Designing a Minibinder Against a Bradyrhizobium Flavin Reductase-Like Protein

The target is a flavin reductase like domain-containing protein from Bradyrhizobium, possibly one domain of a longer chain.

Target sequence: MRKLASSVVVITACSEGQKNGLTATSMCSLSTDPQSILICVNKDASATEIILQSRCFAVNVLAEHQQEIATLFSRPKLAPEQRFSGACWHELKSGAPILADALASLDCEVATHFLYGTHYVFIGRVLAMQSLEGLGLLYCNGQYRQLKESA

Starting minibinder, 90 residues: GPPTFKFNPDMLEEFLQEVKEEFRNGDLSLEMALVKLFAAMVLLFIEAYPRLDEEKFEEYLKRKEEALENMSPEEMMEMLEELLEKLRNQ

Here is the predicted structure of the unmutated complex.
């Protein structure tokens, strides 16, 4: 039997010099040509207004050693400077912050969005991407985990 | 022209299979499972009715959200299985 665990991502955006992000486990690939992905983001998250304004976002798939980054972007009251200061960030096409050593990063434009209850669903078209070899950071049973888990 | 948005039905099926497994494993809350189920239904509706006017689309969204409101875990799983079966028969 195969255990399933959610890959941990940091969703980032930047609008008019204002950047922020959030940790999530709600990304899914929808298509490979053109590449499209789906994310679900709480409507009140600090990055959500930035995504709405910029119509762009990046999904940074965290590597197994990047739990500290996941923690920083999951804290609701941390200033953006504190979240971004512990790692190297650059841009690809949209201006959304890209984590330099992420397992993968997908730089997206918003194709469409809609609201359900407390969450926006964003559908993104991938503008650019980067990736490295390695293992992803996982989240299950309320804990961050590596690919292989103790039984 | 209208925005081009396209999804692969096999990838949507895989998306819903992941929701099912994550929910069964306790890795996904009922709230988030419903969000993802709602998203899949809206995507299928948009693809099936690309020329629906704004008022009818908003009416669809409201009715569907109401249908999922207060849904039990068992009811959510039944609807998820029905949607998976529909996708498999395409």
């Amino acid at each position: 039997m195969r255990k399933l665990a959610s890959s941990v991502v940091v969703i980032t955006a930047c609008s008019e010099g204002q950047k922020n992000g959030l940790t999530a486990t709600s990304m899914c690939s929808l298509s490979t040509d053109p590449q499209s992905i789906l994310i679900c983001v709480n409507k009140d998250a600090s990055a959500t207004e930035i995504i709405l304004q910029s119509r762009c976002f990046a999904v940074n798939v965290l590597a197994e050693h990047q739990q500290e980054i996941a923690t920083l972007f999951s804290r609701p009251k941390l200033a953006p400077e504190q979240r971004f200061s512990g790692a190297c960030w650059h841009e690809l096409k949209s201006g959304a912050p890209i984590l330099a050593d992420a397992l993968a990063s997908l730089d997206c434009e918003v194709a469409t969005h809609f609201l359900y209850g407390t969450h926006y669903v964003f559908i993104g078209r991938v503008l650019a991407m980067q990736s490295l070899e390695g293992l992803g950071l996982l989240y299950c049973n309320g804990q961050y985990r590596q690919l292989k888990e103790s039984a | 022209g209208p925005p081009t948005f396209k999804f692969n039905p096999d990838m949507l099926e895989e998306f819903l299979q992941e929701v099912k497994e994550e929910f069964r494993n306790g890795d996904l809350s009922l709230e988030m499972a419903l969000v993802k189920l709602f998203a899949a239904m809206v995507l299928l509706f948009i693809e099936a009715y690309p020329r629906l006017d704004e008022e009818k689309f908003e009416e669809y969204l409201k009715r569907k959200e109401e249908a999922l409101e207060n849904m039990s875990p068992e009811e959510m799983m039944e609807m998820l299985e029905e949607l998976l079966e529909k996708l498999r028969n395409q």

The structures are computed models, and every effect on binding described here comes from a computed interface score, not from an experiment.

The first step takes the starting design as the current lead and makes A39V/E65P. The pair is predicted to be damaging, and the starting design stays in the lead. In that design, A39 on the binder's helix 2 packs against the target's strand residues F114 and V121. E65, on helix 3, packs on the target's Y116 and its side chain hydrogen-bonds to the backbone of G117. Proline cannot make that side-chain hydrogen bond, which may contribute, but the variant's modelled pose is too uncertain to divide the blame.

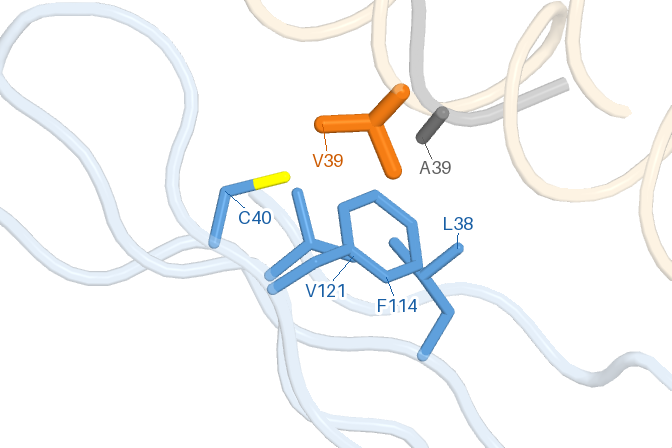
In A39V, the old alanine is gray, the new valine orange and the target's L38, C40, F114 and V121 blue, with the variant laid onto the earlier pose. Only one of the repeated predictions is pictured each time, with dashes for its possible hydrogen bonds; a bond that most other predictions lack is treated as absent in the text.

The next step tests N8D/M76I, which ranks higher by the score and becomes the current lead. Position 8 lies in the binder's N-terminal loop, where its backbone pairs with the backbone of the target's L30, and this hydrogen bond is present before and after. Position 76, on helix 4, has no steady target contact in either design. Elsewhere, E65 loses its hydrogen bond to G117. The contacts therefore do not explain the gain, and the two mutations cannot be separated.

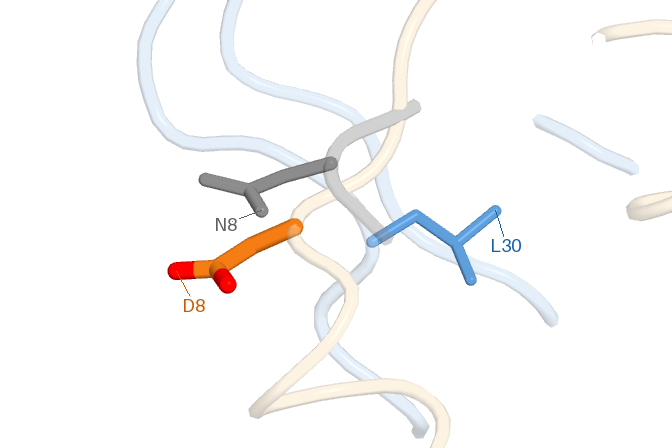
N8D is shown beside the target's L30.

From this lead, D8A/V42L is tried, and it proves far inferior by the score, so the lead is unchanged. D8 had its backbone hydrogen bond with L30, while V42 on helix 2 packed on the target's F114. The mutation at position 8 removes a negative charge; the one at 42 exchanges one nonpolar side chain for a larger one. The loss of charge may matter, but the variant's interface is not modelled clearly enough to show it.

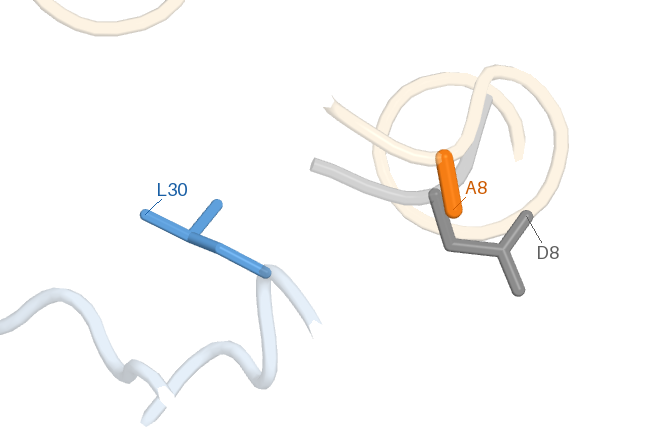
D8A, laid onto the earlier pose, is shown with the target's L30.

P3Q/M32I follows, and is predicted to be strongly damaging; the lead stands. P3, in the N-terminal loop, packs on the target's T112, and M32, on helix 2, packs on the target's H119. Glutamine brings a polar side chain where proline was nonpolar, a possible cost. Isoleucine keeps position 32 nonpolar but changes its shape. With no reliable pose for the variant, neither mutation can be singled out.

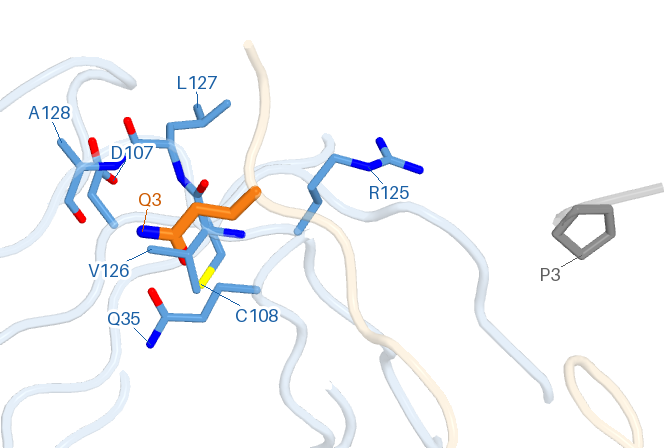
P3Q, laid onto the earlier pose, is shown with the target's Q35, D107, C108, R125, V126, L127 and A128.

The step F15Y/E31Q ranks much lower than the current lead, which is kept. F15 on helix 1 packs on C28, in a target strand, and E31 on helix 2 both packs on and hydrogen-bonds to T118, in a target loop. Tyrosine adds a polar hydroxyl to the ring at 15, and glutamine removes the negative charge at 31. Either change could plausibly hurt, but the new contacts cannot be read with confidence.

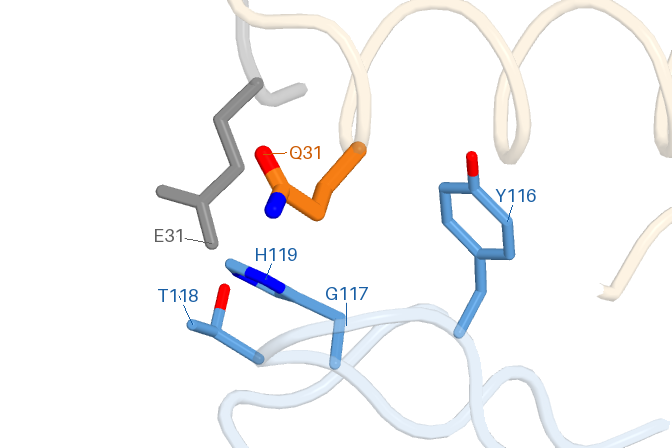
E31Q is shown near the target's Y116, G117, T118 and H119.

Now F7I/D27E, two changes in binder loops. The pair is predicted to be highly advantageous and becomes the current lead. F7 packed on the target's L30, whereas I7 only grazes it. D27 made slight contact with N141; E27, which keeps the charge on a longer side chain, packs on L4 instead. Nearby, F5 gains contact with A111 and K6 with P34, while P3 gives up T112. The added reach at 27 may help, but the score does not show how much each mutation contributes.

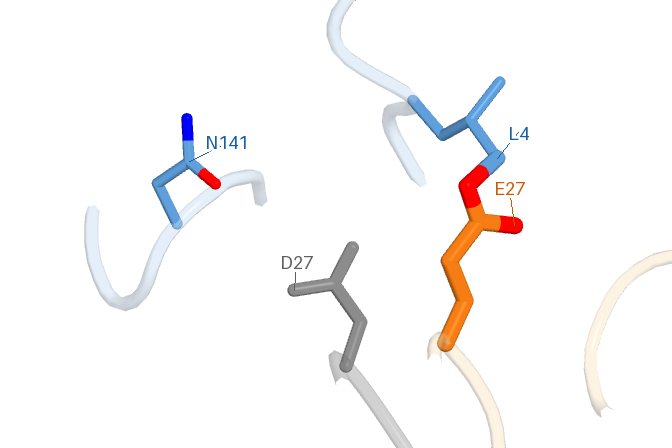
D27E is shown between the target's L4 and N141.

F5I/K6M alters the same N-terminal loop. By the score it is far inferior, and the lead remains. Curiously, the direct contacts persist: position 5 still packs on the target's A111, T112 and I123, and position 6 still packs on P34. What disappears lies farther away, where L34 and L68 lose Y116 and V35 loses C40. The mutations remove an aromatic ring and a positive charge, and one or both may be needed, though the listed contacts do not say why.

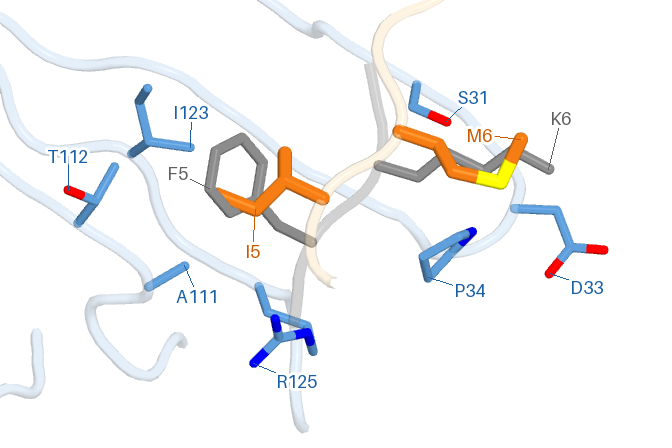
F5I and K6M are shown with the target's S31, D33, P34, A111, T112, I123 and R125.

With F38Y/E65R, the score falls, and the pair is not carried forward. Position 38, on helix 2, packs on the target's F114 and Y116 both as phenylalanine and as tyrosine; position 65 packs on Y116 both as glutamate and as arginine. V35 loses its contact with C40. Tyrosine introduces a hydroxyl and arginine reverses a charge, so a poorer chemical match is plausible at either site, even with the direct contacts kept.

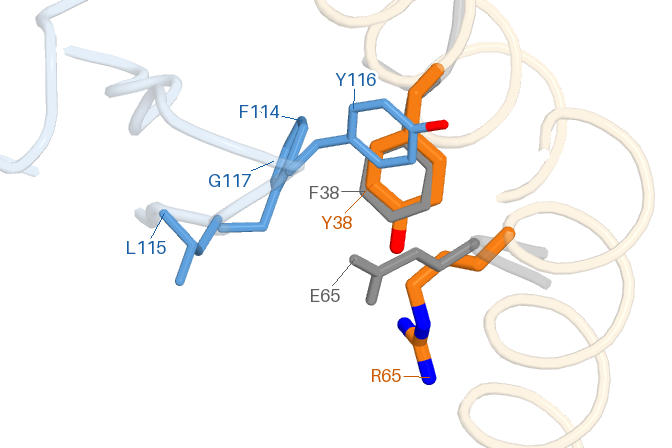
F38Y and E65R are shown with the target's F114, L115, Y116 and G117.

A39F/L43Q returns to helix 2, and it is predicted to be severely damaging, leaving the lead in place. A39 sits against F114 and V121 on the target, and L43 against L30 and I123. Phenylalanine is much bulkier than alanine, and glutamine puts a polar group among nonpolar neighbors. Both are reasonable suspects, but the variant's placement on the target is not trustworthy enough to choose between them.

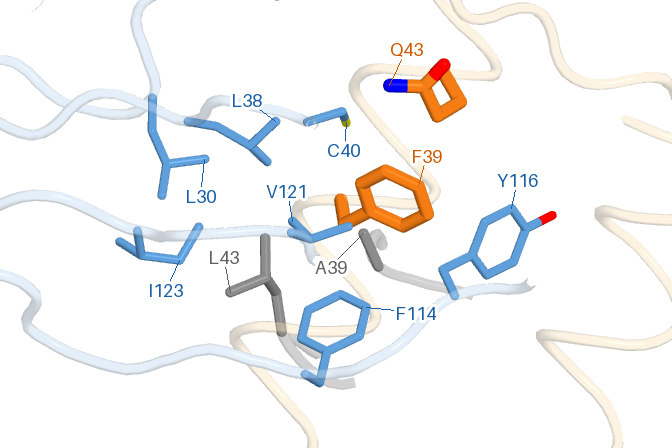
A39F and L43Q are shown with the target's L30, L38, C40, F114, Y116, V121 and I123.

F38I is made alone, so its effect can be read directly: it ranks far lower, and phenylalanine stays. F38 packs on both F114 and Y116 of the target, while I38 keeps only Y116. The neighboring A39 also loses F114, although L61 on helix 3 gains it. The likely reason is that isoleucine, smaller and without an aromatic ring, is a weaker partner for the target's two aromatic side chains.

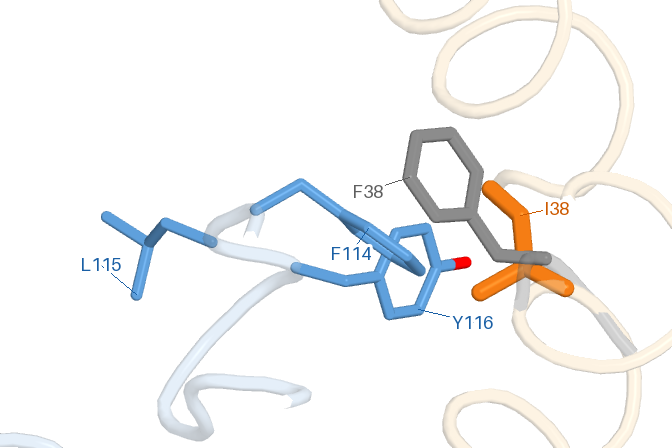
F38I is shown with the target's F114, L115 and Y116.

Next is E31S/V35T, another pair on helix 2. It is greatly inferior by the score, and the lead holds. E31 hydrogen-bonds to T118 on the target, while V35 packs on C40, Y116 and H119. Serine is shorter and uncharged, and threonine replaces a nonpolar side chain with a partly polar one of similar size. Both changes weaken the apparent match to the site, but the model does not settle on a dependable interface for the variant.

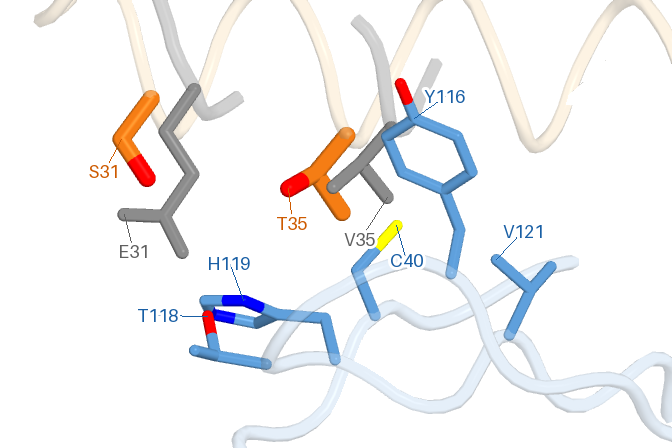
E31S and V35T, laid onto the earlier pose, are shown with the target's C40, Y116, T118, H119 and V121.

F15L/E31L revisits two positions with different side chains. The prediction is again strongly unfavorable, and neither mutation is kept. At 15, leucine stays nonpolar but gives up the aromatic ring that packs on C28. At 31, leucine can neither carry the negative charge nor make the side-chain hydrogen bond to T118. The loss at 31 offers a plausible reason, but F15L may share the blame, and the variant's own contacts are unresolved.

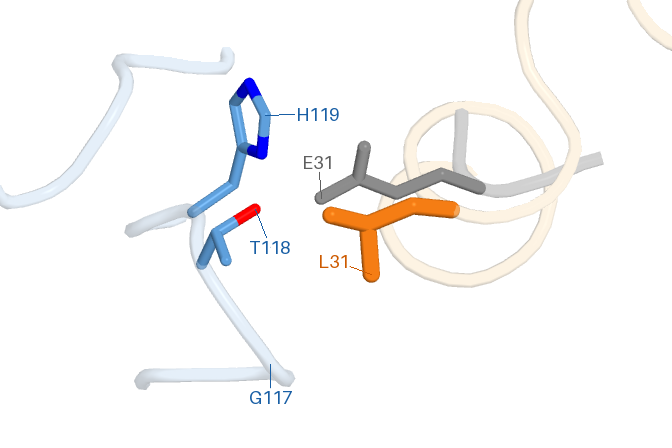
E31L, laid onto the earlier pose, is shown with the target's G117, T118 and H119.

The step K36Q/L68K ranks far below the current lead, which is retained. K36, on helix 2, only brushes the target's S26 and C40. L68, on helix 3, packs on Y116. Lysine at 68 places a charge where a nonpolar side chain had met an aromatic one, which is a likely cost. K36Q cannot be cleared, however, because the two were tested together and the resulting pose is uncertain.

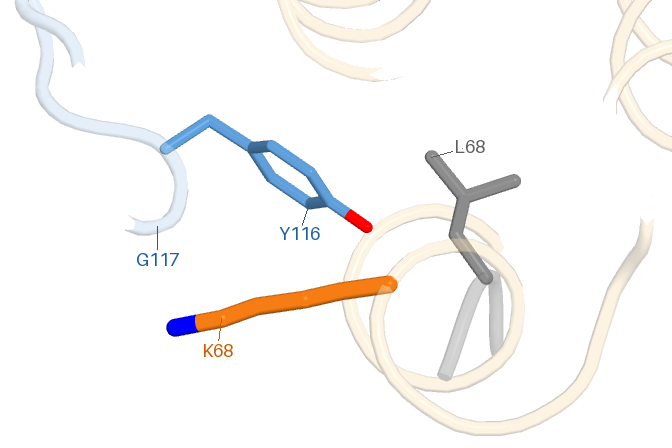
L68K, laid onto the earlier pose, is shown with the target's Y116 and G117.

P2L/L34H comes next and is predicted to be very damaging; the lead does not change. Position 2 has no steady contact with the target before or after, and position 34, on helix 2, packs on Y116 either way. The N-terminal loop does shift its contacts: F5 loses A111 and T112, K6 loses P34, and P3 gains T112. L61 also gains F114. Disturbance of that loop may underlie the drop, but which mutation causes it is unclear.

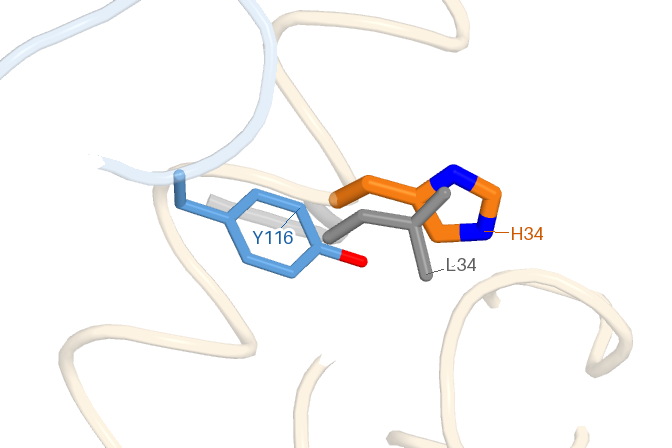
L34H is shown with the target's Y116.

K36Y is tested by itself. It ranks higher by the score and becomes the current lead. Lysine had only slight contact with S26 and C40, whereas tyrosine packs on C40, a residue in a target strand. The probable advantage is a large aromatic side chain that covers more of this surface than lysine did.

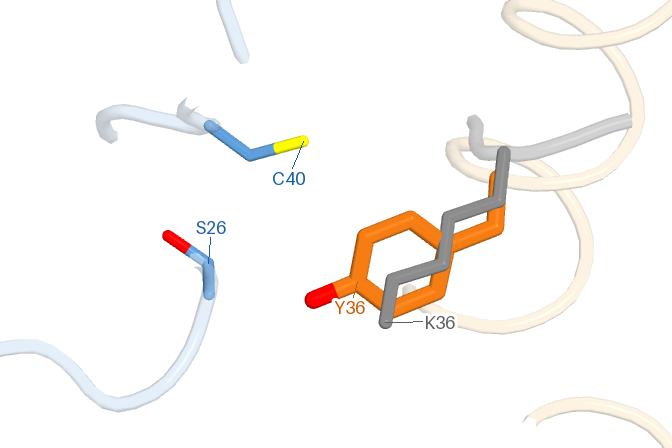
K36Y is shown with the target's S26 and C40.

M11L/L34R is predicted to be tolerated, scoring about level with the current lead, which is kept. On helix 1, L11 still packs on the target's S29, L30 and S31 but loses T32. R34 still packs on Y116. E65 gains a hydrogen bond to the backbone of G117, and E69 both packs on and hydrogen-bonds to Y116. These gains may offset the small loss at 11, though the score shows no net benefit.

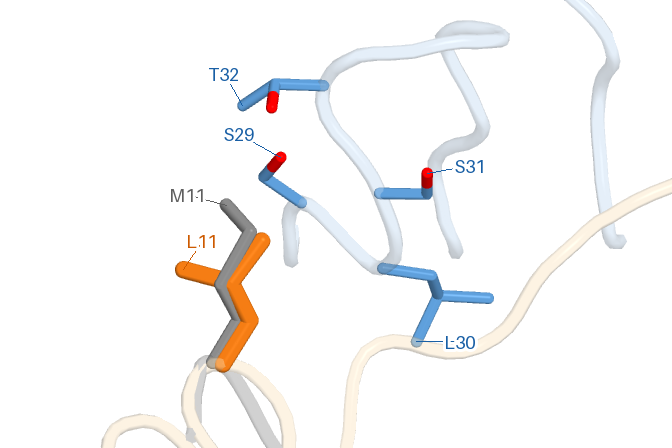
M11L is shown with the target's S29, L30, S31 and T32.

The overall best is therefore the design carrying N8D, M76I, F7I, D27E and K36Y, predicted to be far superior to the start.

Final minibinder: GPPTFKIDPDMLEEFLQEVKEEFRNGELSLEMALVYLFAAMVLLFIEAYPRLDEEKFEEYLKRKEEALENMSPEEIMEMLEELLEKLRNQ

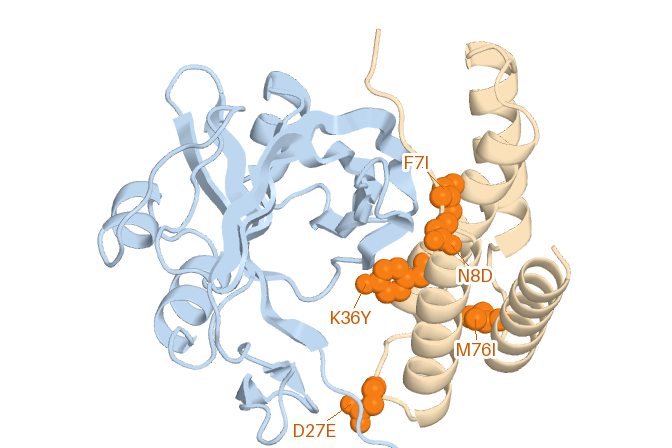
The whole final complex has the target in pale blue and the binder in pale orange, with side chains that differ from the start as orange spheres.

Taken together, the predictions favor a binder whose helix 2 lays a mostly nonpolar face against the target's strands. Position 38 gives the clearest lesson: it wants phenylalanine against F114 and Y116, since isoleucine alone costs a great deal; tyrosine is less certain, having been tested only beside E65R. Position 36 favors tyrosine over lysine, packing on C40. Around them, the safer choices are a small alanine at 39 and nonpolar side chains at 32, 35, 42 and 43, though every change there came in a pair.

At the edge of this face, glutamate at 31 suits T118. Glutamine, serine and leucine all accompany large losses, but always with a second mutation. Phenylalanine at 15, against C28, carries the same caution. On helix 3, leucine at 68 suits Y116 and glutamate at 65 is the safer choice, while position 34 is less clear: arginine is tolerated beside M11L, but histidine beside P2L is not.

In the loops, the predictions favor keeping P3, F5 and K6, with aspartate at 8, isoleucine at 7 and glutamate at 27, although none of these was isolated. What to avoid is polar or charged side chains in the nonpolar contacts, bulk at 39, and loss of the negative charge at 31. Retained contacts are no guarantee either, as F5I/K6M shows.